The site on UPF0231 protein AMR76_15490 posed a mixed chemical problem: an antibody Fv had to cover exposed hydrophobic side chains while satisfying the backbone groups and charged residues of the surrounding strands and loops. All structures, and all verdicts on whether a swap strengthened, weakened or maintained binding, came from computation rather than measurement.

Target: MEFEFTKNTLLGEYYVTCSMEHQIVARWLQEEIAQDRTKIEHVLALLEKAHQCPAQEWSYPGREISLMICGDEVTVQDNALNYGHDIELESEFELYDSESVAQCGLEDFESLLMQWQDFLAGY

Starting Fv: VH: QVELVQSGAEVKKPGESLKISCKGSGYTFSKSNIGWVRQAPGKGLEWMGIIILGDSEIRYSPSFQGQVTISADKSISTAYLQWSSLKASDTAMYYCARVNFIFTRAIILYWGQGTLVTVSS VL: DIALTQPASVSGSPGQSITISCTGTSSNIGGHNSVSWYQQHPGKAPKLMIYEVFNPYSGVSNRFSGSKSGNTASLTISGLQAEDEADYYCSSYDTSLKLLVFGGGTKLTVL

Predicted structure:
Amino acid sequence: MEFEFTKNTLLGEYYVTCSMEHQIVARWLQEEIAQDRTKIEHVLALLEKAHQCPAQEWSYPGREISLMICGDEVTVQDNALNYGHDIELESEFELYDSESVAQCGLEDFESLLMQWQDFLAGY
Amino acid sequence: QVELVQSGAEVKKPGESLKISCKGSGYTFSKSNIGWVRQAPGKGLEWMGIIILGDSEIRYSPSFQGQVTISADKSISTAYLQWSSLKASDTAMYYCARVNFIFTRAIILYWGQGTLVTVSS
Amino acid sequence: DIALTQPASVSGSPGQSITISCTGTSSNIGGHNSVSWYQQHPGKAPKLMIYEVFNPYSGVSNRFSGSKSGNTASLTISGLQAEDEADYYCSSYDTSLKLLVFGGGTKLTVL
């Protein structure tokens, strides 16, 4: 997955854009994390726990978009898809569009957060 | 920032009706879930039930089924807890809570400030 | 109604570690990782401390940790401080009932 980070120096706003398959990941980063370095550190620590305990499911609940981490994969999902039902997401991932759910590798997701952190520090 | 703001304290007599409210702000209310929790004076937390606003499903704890009504008005981002006839045993603090589901997991991230309901003759 | 079992009270001295237990069944604790822990000071709403058994919530001190074995979850508070004196509740989602359930609560006293 490829992401571009931009800063609108006139508005002082930060933007994340990406490929169509990972639009919700860009939304999550921009809307749930934004410039909050404490949240970045918390998610990085959670990814490390997930790496150490790959058989367990881990999550980071967000205001609108949540993370689910199992094995070496991170699922980024709109909270509207979570209704307290058993959802068989593992069987038909392609049934959901990139505006509602996406998956990426744990190492790729960690790299994204580190790149975002470096981008914020450069300004 | 997410906020849940509840209606003010109530003093009622047995047999009276009551409807208390919980207004959510700082998030997309219509795609969320609002639960209700009772805490009698000096007692623990009790789960009462939940409204799942995305599909309008309401689930009650067995102890509260038929005892209260949970509802919501999405147009004003407000959930309600309602009694048709209060009893002295309804005296308690009532919290609303925003519940996030992640698969079969339910997490209460945000709590209202509580509404104290006192029912006495 | 199903409730999770907690000790009524636990005490410790400043600087010590304490553990609060929470016992349920396979449908609410043993079969999945949905246990949360809430702290409640007098006159205040509960505050989320630990979610999904192990995870401290944002802004929660690393002195708070969670674990589980079988049908028993535990909250451990290390380096006890006076402000830790509060009531502590566990909760979990019961997959058979499709409802949240709470423990009876534990009063922590810091001596």

Numbering is sequential along each chain and follows no antibody scheme. The starting Fv served as the first running best.

Light-chain F54S gave weaker predicted binding. In CDR-L2, the phenylalanine had rested against target Q56 and W58. The variant could not be placed reliably, but serine probably offered too little surface to cover the tryptophan.

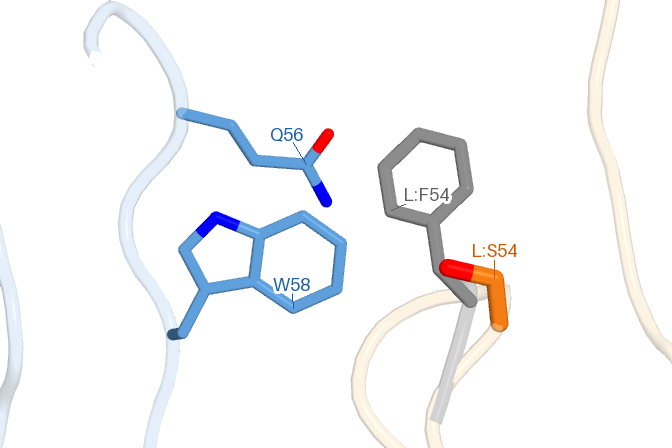
Light-chain F54S near target Q56 and W58, with the old side chain gray, the new one orange and target residues blue. Here and below, any dashes link polar atoms that lie close in one sampled model; the description keeps to bonds found in a majority of the models.

With light-chain N55D, the Fv was predicted to bind more weakly. This CDR-L2 asparagine had also lain against target W58. No dependable pose emerged, though aspartate is similar in size, which suggested that charge was unwelcome beside the ring.

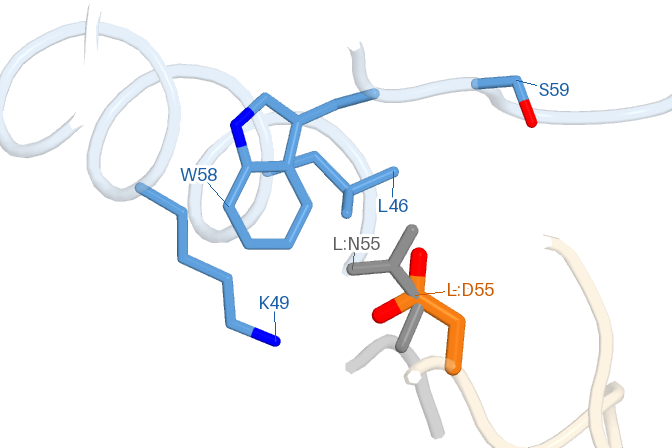
Light-chain N55D near target L46, K49, W58 and S59.

Heavy-chain F101Y+L109F was expected to be a weaker binder. In CDR-H3, F101 had contacted target N82 and G84, its backbone hydrogen-bonding to N82, while L109 met target P61. The added hydroxyl or the larger ring might have crowded these contacts, but the pose was uncertain and neither swap was tested alone.

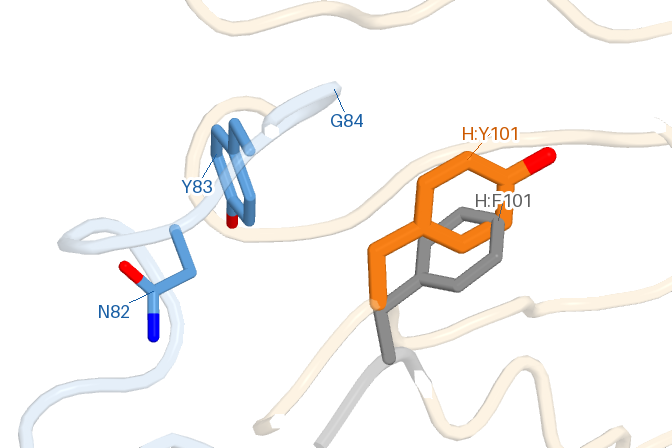
Heavy-chain F101Y near target N82, Y83 and G84.

For light-chain E52K, predicted binding was weaker. The CDR-L2 glutamate had hydrogen-bonded to both the side chain and backbone of target S59. Lysine's side chain cannot accept such bonds, a plausible cause, although its own contacts remained unresolved.

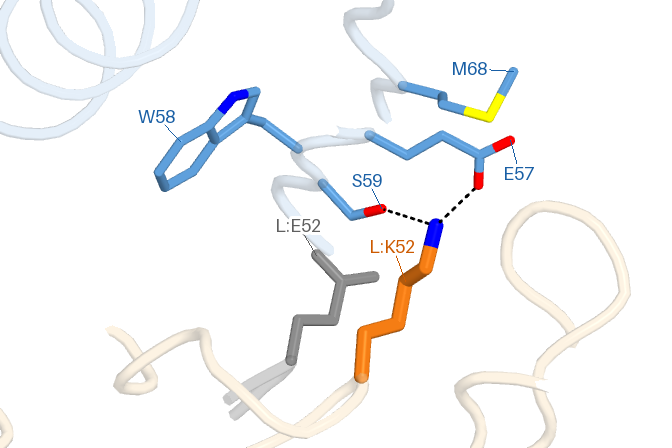
Light-chain E52K near target E57, W58, S59 and M68.

Heavy-chain G26E+Y27W+I102F was predicted to bind more weakly. The CDR-H1 residues G26 and Y27 had only grazed the target around R63, whereas I102 in CDR-H3 sat against target S59, P61 and M68. Every swap added bulk, but without a trustworthy structure or single swaps, none could be blamed.

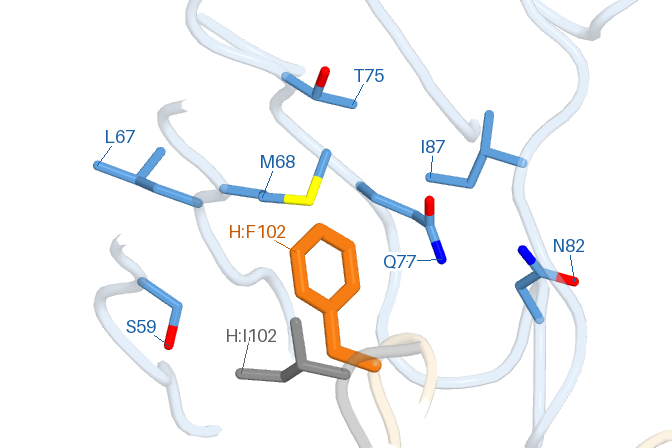
Heavy-chain I102F near target S59, M68 and N82.

The heavy-chain variant F101L+F103I+I107W had weaker predicted binding. It removed the CDR-H3 rings that met target N82, G84 and M68, and enlarged a residue that had just brushed target S59. Lost aromatic packing and crowding were both possible, and the model was too uncertain to distinguish them.

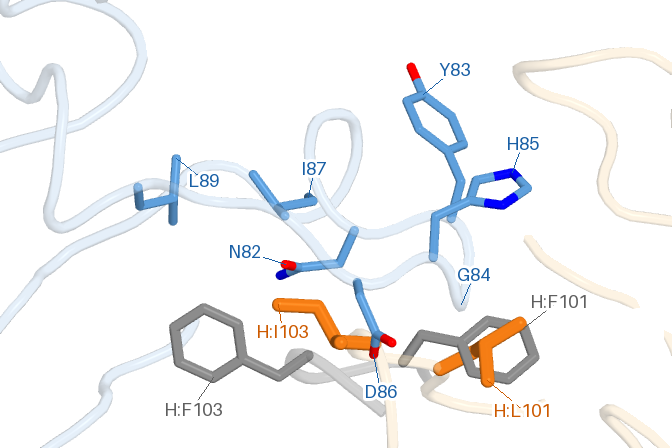
Heavy-chain F101L+F103I laid onto the earlier design's pose, near target N82, Y83, G84 and H85.

Heavy-chain D55H was expected to be a stronger binder and became the running best. The CDR-H2 aspartate had hardly reached target H85, whereas histidine settled against target Y83. A largely neutral ring probably suited the tyrosine better than a carboxylate did.

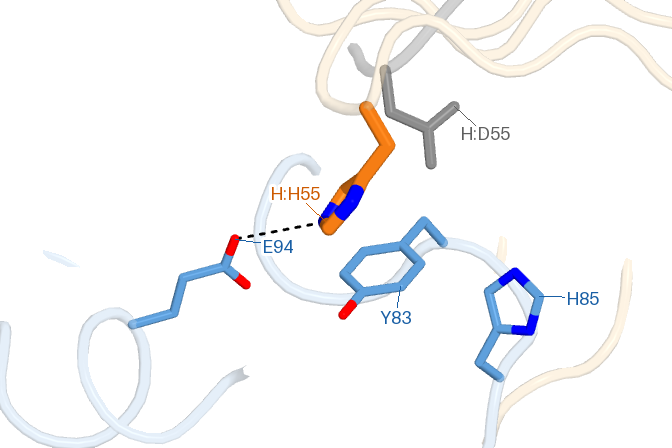
Heavy-chain D55H near target Y83, H85 and E94.

Heavy-chain N100M left predicted binding about the same and was not kept. This CDR-H3 position exchanged a hydrogen bond to the backbone of target G62 for packing against target N79, and heavy-chain F103 lost contact with target S59. The gain and losses appeared to cancel.

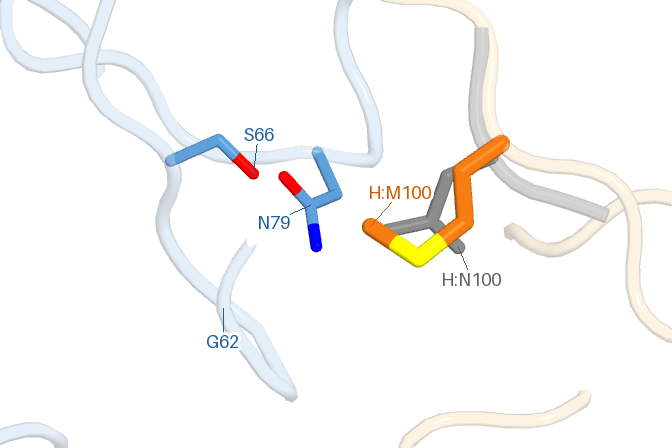
Heavy-chain N100M near target G62, S66 and N79.

With heavy-chain G26E+K31W+R59N, predicted binding was far weaker. In CDR-H1, G26 had skimmed target R63 and K31 had leaned on target A80. In CDR-H2, R59 had hydrogen-bonded to target H85 and the Y83 backbone. Asparagine might have fallen short of those partners, but no reliable pose was available and either CDR-H1 swap could have contributed.

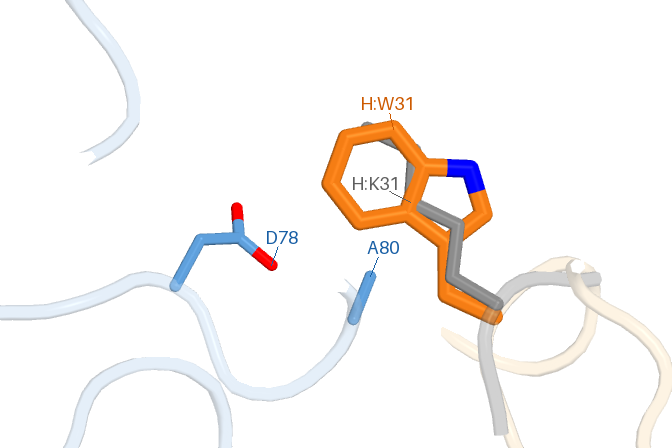
Heavy-chain K31W laid onto the earlier design's pose, near target D78 and A80.

Heavy-chain I102L was expected to be a far weaker binder. Isoleucine had fitted against target S59, P61 and M68. Leucine has the same volume but branches farther from the backbone, so shape probably mattered in this version of CDR-H3, although the new contacts could not be established.

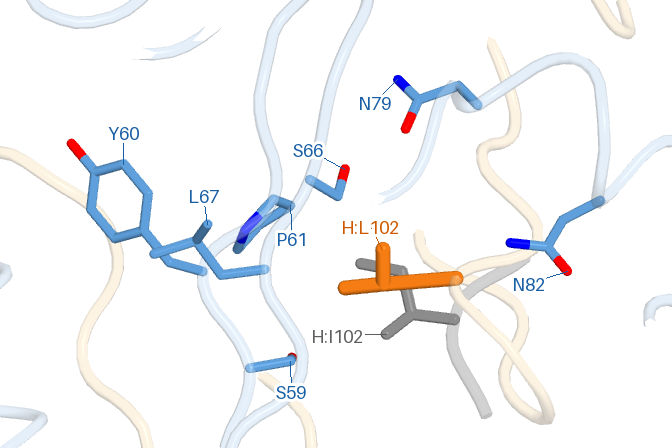
Heavy-chain I102L near target S59, P61, S66 and N82.

Heavy-chain K31R was predicted to bind much more weakly. Lysine had packed against target A80, and the arginine variant found no convincing placement. Positive charge alone seemed insufficient; perhaps the broader guanidinium group fitted poorly.

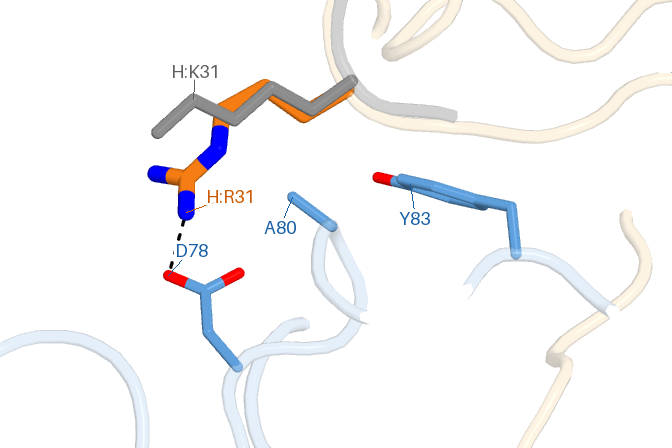
Heavy-chain K31R near target D78, A80 and Y83.

Heavy-chain N100M+I102L was predicted to bind far more tightly and became the running best, with D55H retained. Methionine gave up the bond to target G62 and lay against P61 and N79, while leucine kept isoleucine's three partners. Heavy-chain F103 left target S59 and gained I69 and C70. Separately, one swap had been neutral and the other strongly unfavorable, so the benefit belonged to the pair. Methionine may have seated the loop in a way that accommodated leucine and extended the neighboring ring's reach along the target strand.

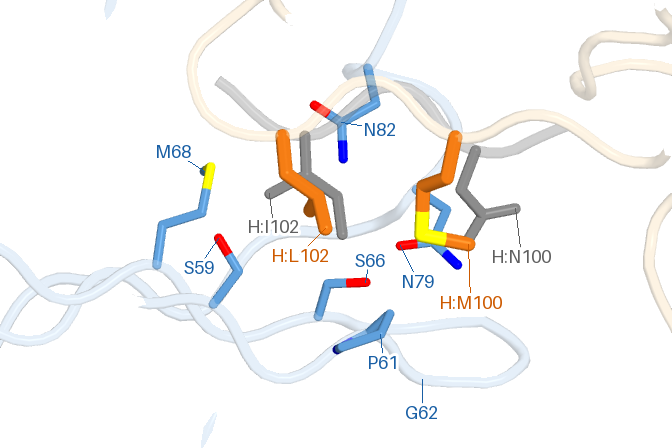
Heavy-chain N100M+I102L near target S59, P61, G62, M68 and N79.

Predicted binding was weaker for heavy-chain H55K+L102M+F103Q. Lysine still met target Y83, and methionine kept leucine's partners while adding target S66. Glutamine, however, made only glancing contacts where phenylalanine had covered target E57, M68, I69 and C70. Losing that hydrophobic cover was the likeliest cause, though the swap was not isolated and two hydrogen bonds elsewhere, to target R63 and H85, also disappeared.

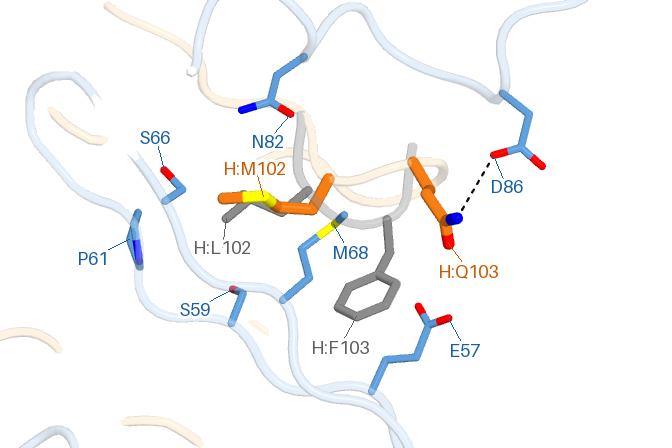
Heavy-chain L102M+F103Q near target E57, S59, P61, S66 and M68.

Heavy-chain Y27H with light-chain Y51A+F54Y was expected to be a weaker binder. Histidine lost the faint contacts with target R63 and E64. At light-chain framework position 51, alanine still touched target P61 but gave up tyrosine's packing and hydrogen bond with S59, while the new tyrosine at 54 kept target W58 without Q56. The Fv shifted, gaining CDR-L2 contacts along target S59 to P61 and losing heavy-chain contacts with R63 and E64. Removing the framework ring might have driven the movement, but the three effects could not be separated.

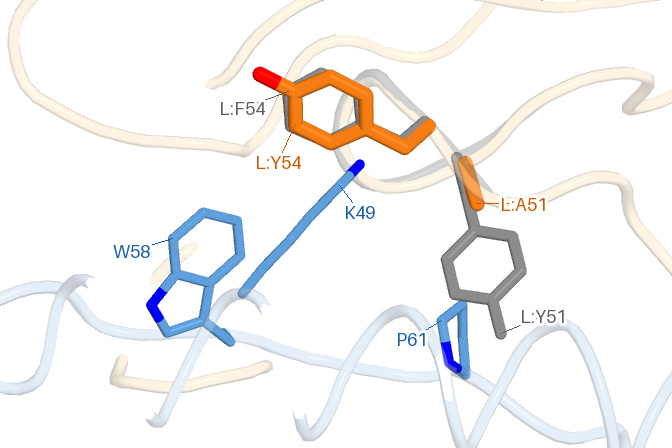
Light-chain Y51A+F54Y near target K49, W58 and P61, with the old binder laid onto the new pose.

With heavy-chain F103V, the Fv was predicted to bind far more weakly. Of the ring's four target partners, valine retained only M68. The adjacent heavy-chain F101, L102 and T104 also lost packing against target N82, P61 and H85, respectively, and new CDR-H1 contacts did not compensate. A small hydrophobic side chain apparently could neither span this patch nor support the rest of the loop.

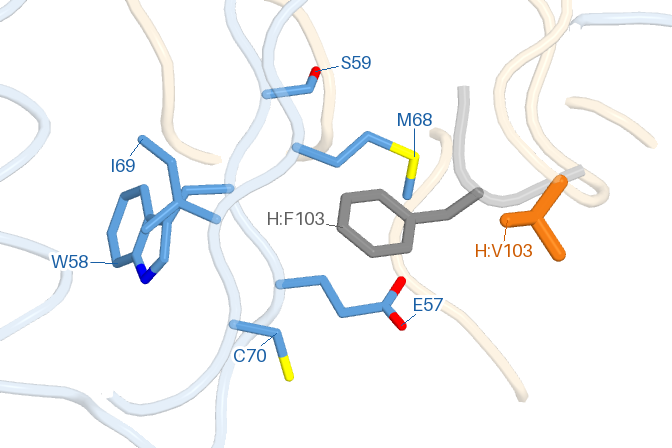
Heavy-chain F103V near target E57, M68, I69 and C70.

Heavy-chain G54V+E57Y+R105H gave stronger predicted binding and became the running best. In CDR-H2, valine reached target A80 where glycine had made no lasting contact, and tyrosine traded glutamate's hydrogen bond to target H85 for packing against I87. In CDR-H3, histidine replaced arginine's salt bridge to target E57 with a hydrogen bond. Among other adjustments, heavy-chain K31 formed a salt bridge with target D78. Added nonpolar contact plausibly helped, but no single swap could be credited.

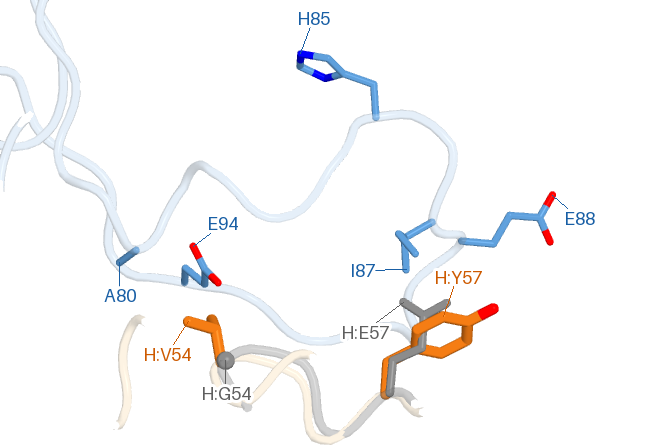
Heavy-chain G54V+E57Y near target A80, H85 and I87.

For heavy-chain G26D, predicted binding was far weaker. Aspartate formed a salt bridge with target R63, which glycine had only skimmed. However, heavy-chain Y27 moved from target R63 to E64, and heavy-chain T28 lost both hydrogen bonds to E64, merely resting against it instead. The new ion pair apparently did not repay the rearrangement of CDR-H1, whose shape may have depended on glycine's backbone freedom.

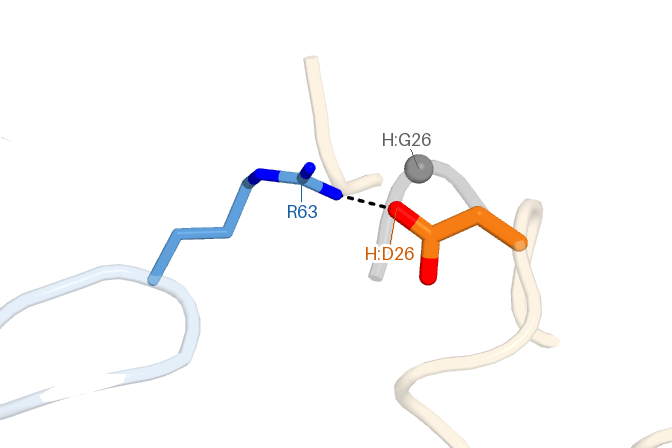
Heavy-chain G26D near target R63.

The best design overall carried heavy-chain G54V+D55H+E57Y+N100M+I102L+R105H with the light chain unchanged. Its interface was modelled with confidence, and it was predicted to bind far more tightly than the starting Fv.

Final Fv: VH: QVELVQSGAEVKKPGESLKISCKGSGYTFSKSNIGWVRQAPGKGLEWMGIIILVHSYIRYSPSFQGQVTISADKSISTAYLQWSSLKASDTAMYYCARVMFLFTHAIILYWGQGTLVTVSS VL: DIALTQPASVSGSPGQSITISCTGTSSNIGGHNSVSWYQQHPGKAPKLMIYEVFNPYSGVSNRFSGSKSGNTASLTISGLQAEDEADYYCSSYDTSLKLLVFGGGTKLTVL

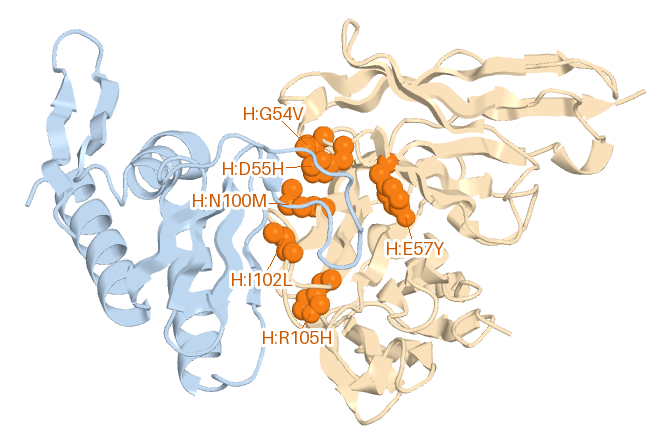
The whole final complex, with the target pale blue, the binder pale orange and the side chains that differ from the start as orange spheres.

The predictions favored a hydrophobic CDR-H3 at the center of this site. Heavy-chain M100 and L102 worked as a pair over target P61 and its surroundings, heavy-chain F101 followed target N82 to G84, and the ring of heavy-chain F103 covered target M68 to C70. In CDR-H2, they favored histidine at 55 against target Y83, along with valine at 54 and tyrosine at 57 against target A80 and I87, the latter two tested only together with heavy-chain H105. On the light chain, they favored keeping Y51 and E52 as hydrogen-bond partners for target S59, with aromatic F54 and neutral N55 beside target W58.

They disfavored smaller or polar side chains at heavy-chain 103, leucine at 102 without methionine at 100, arginine in place of K31, and acidic replacements for G26, even one that made a salt bridge.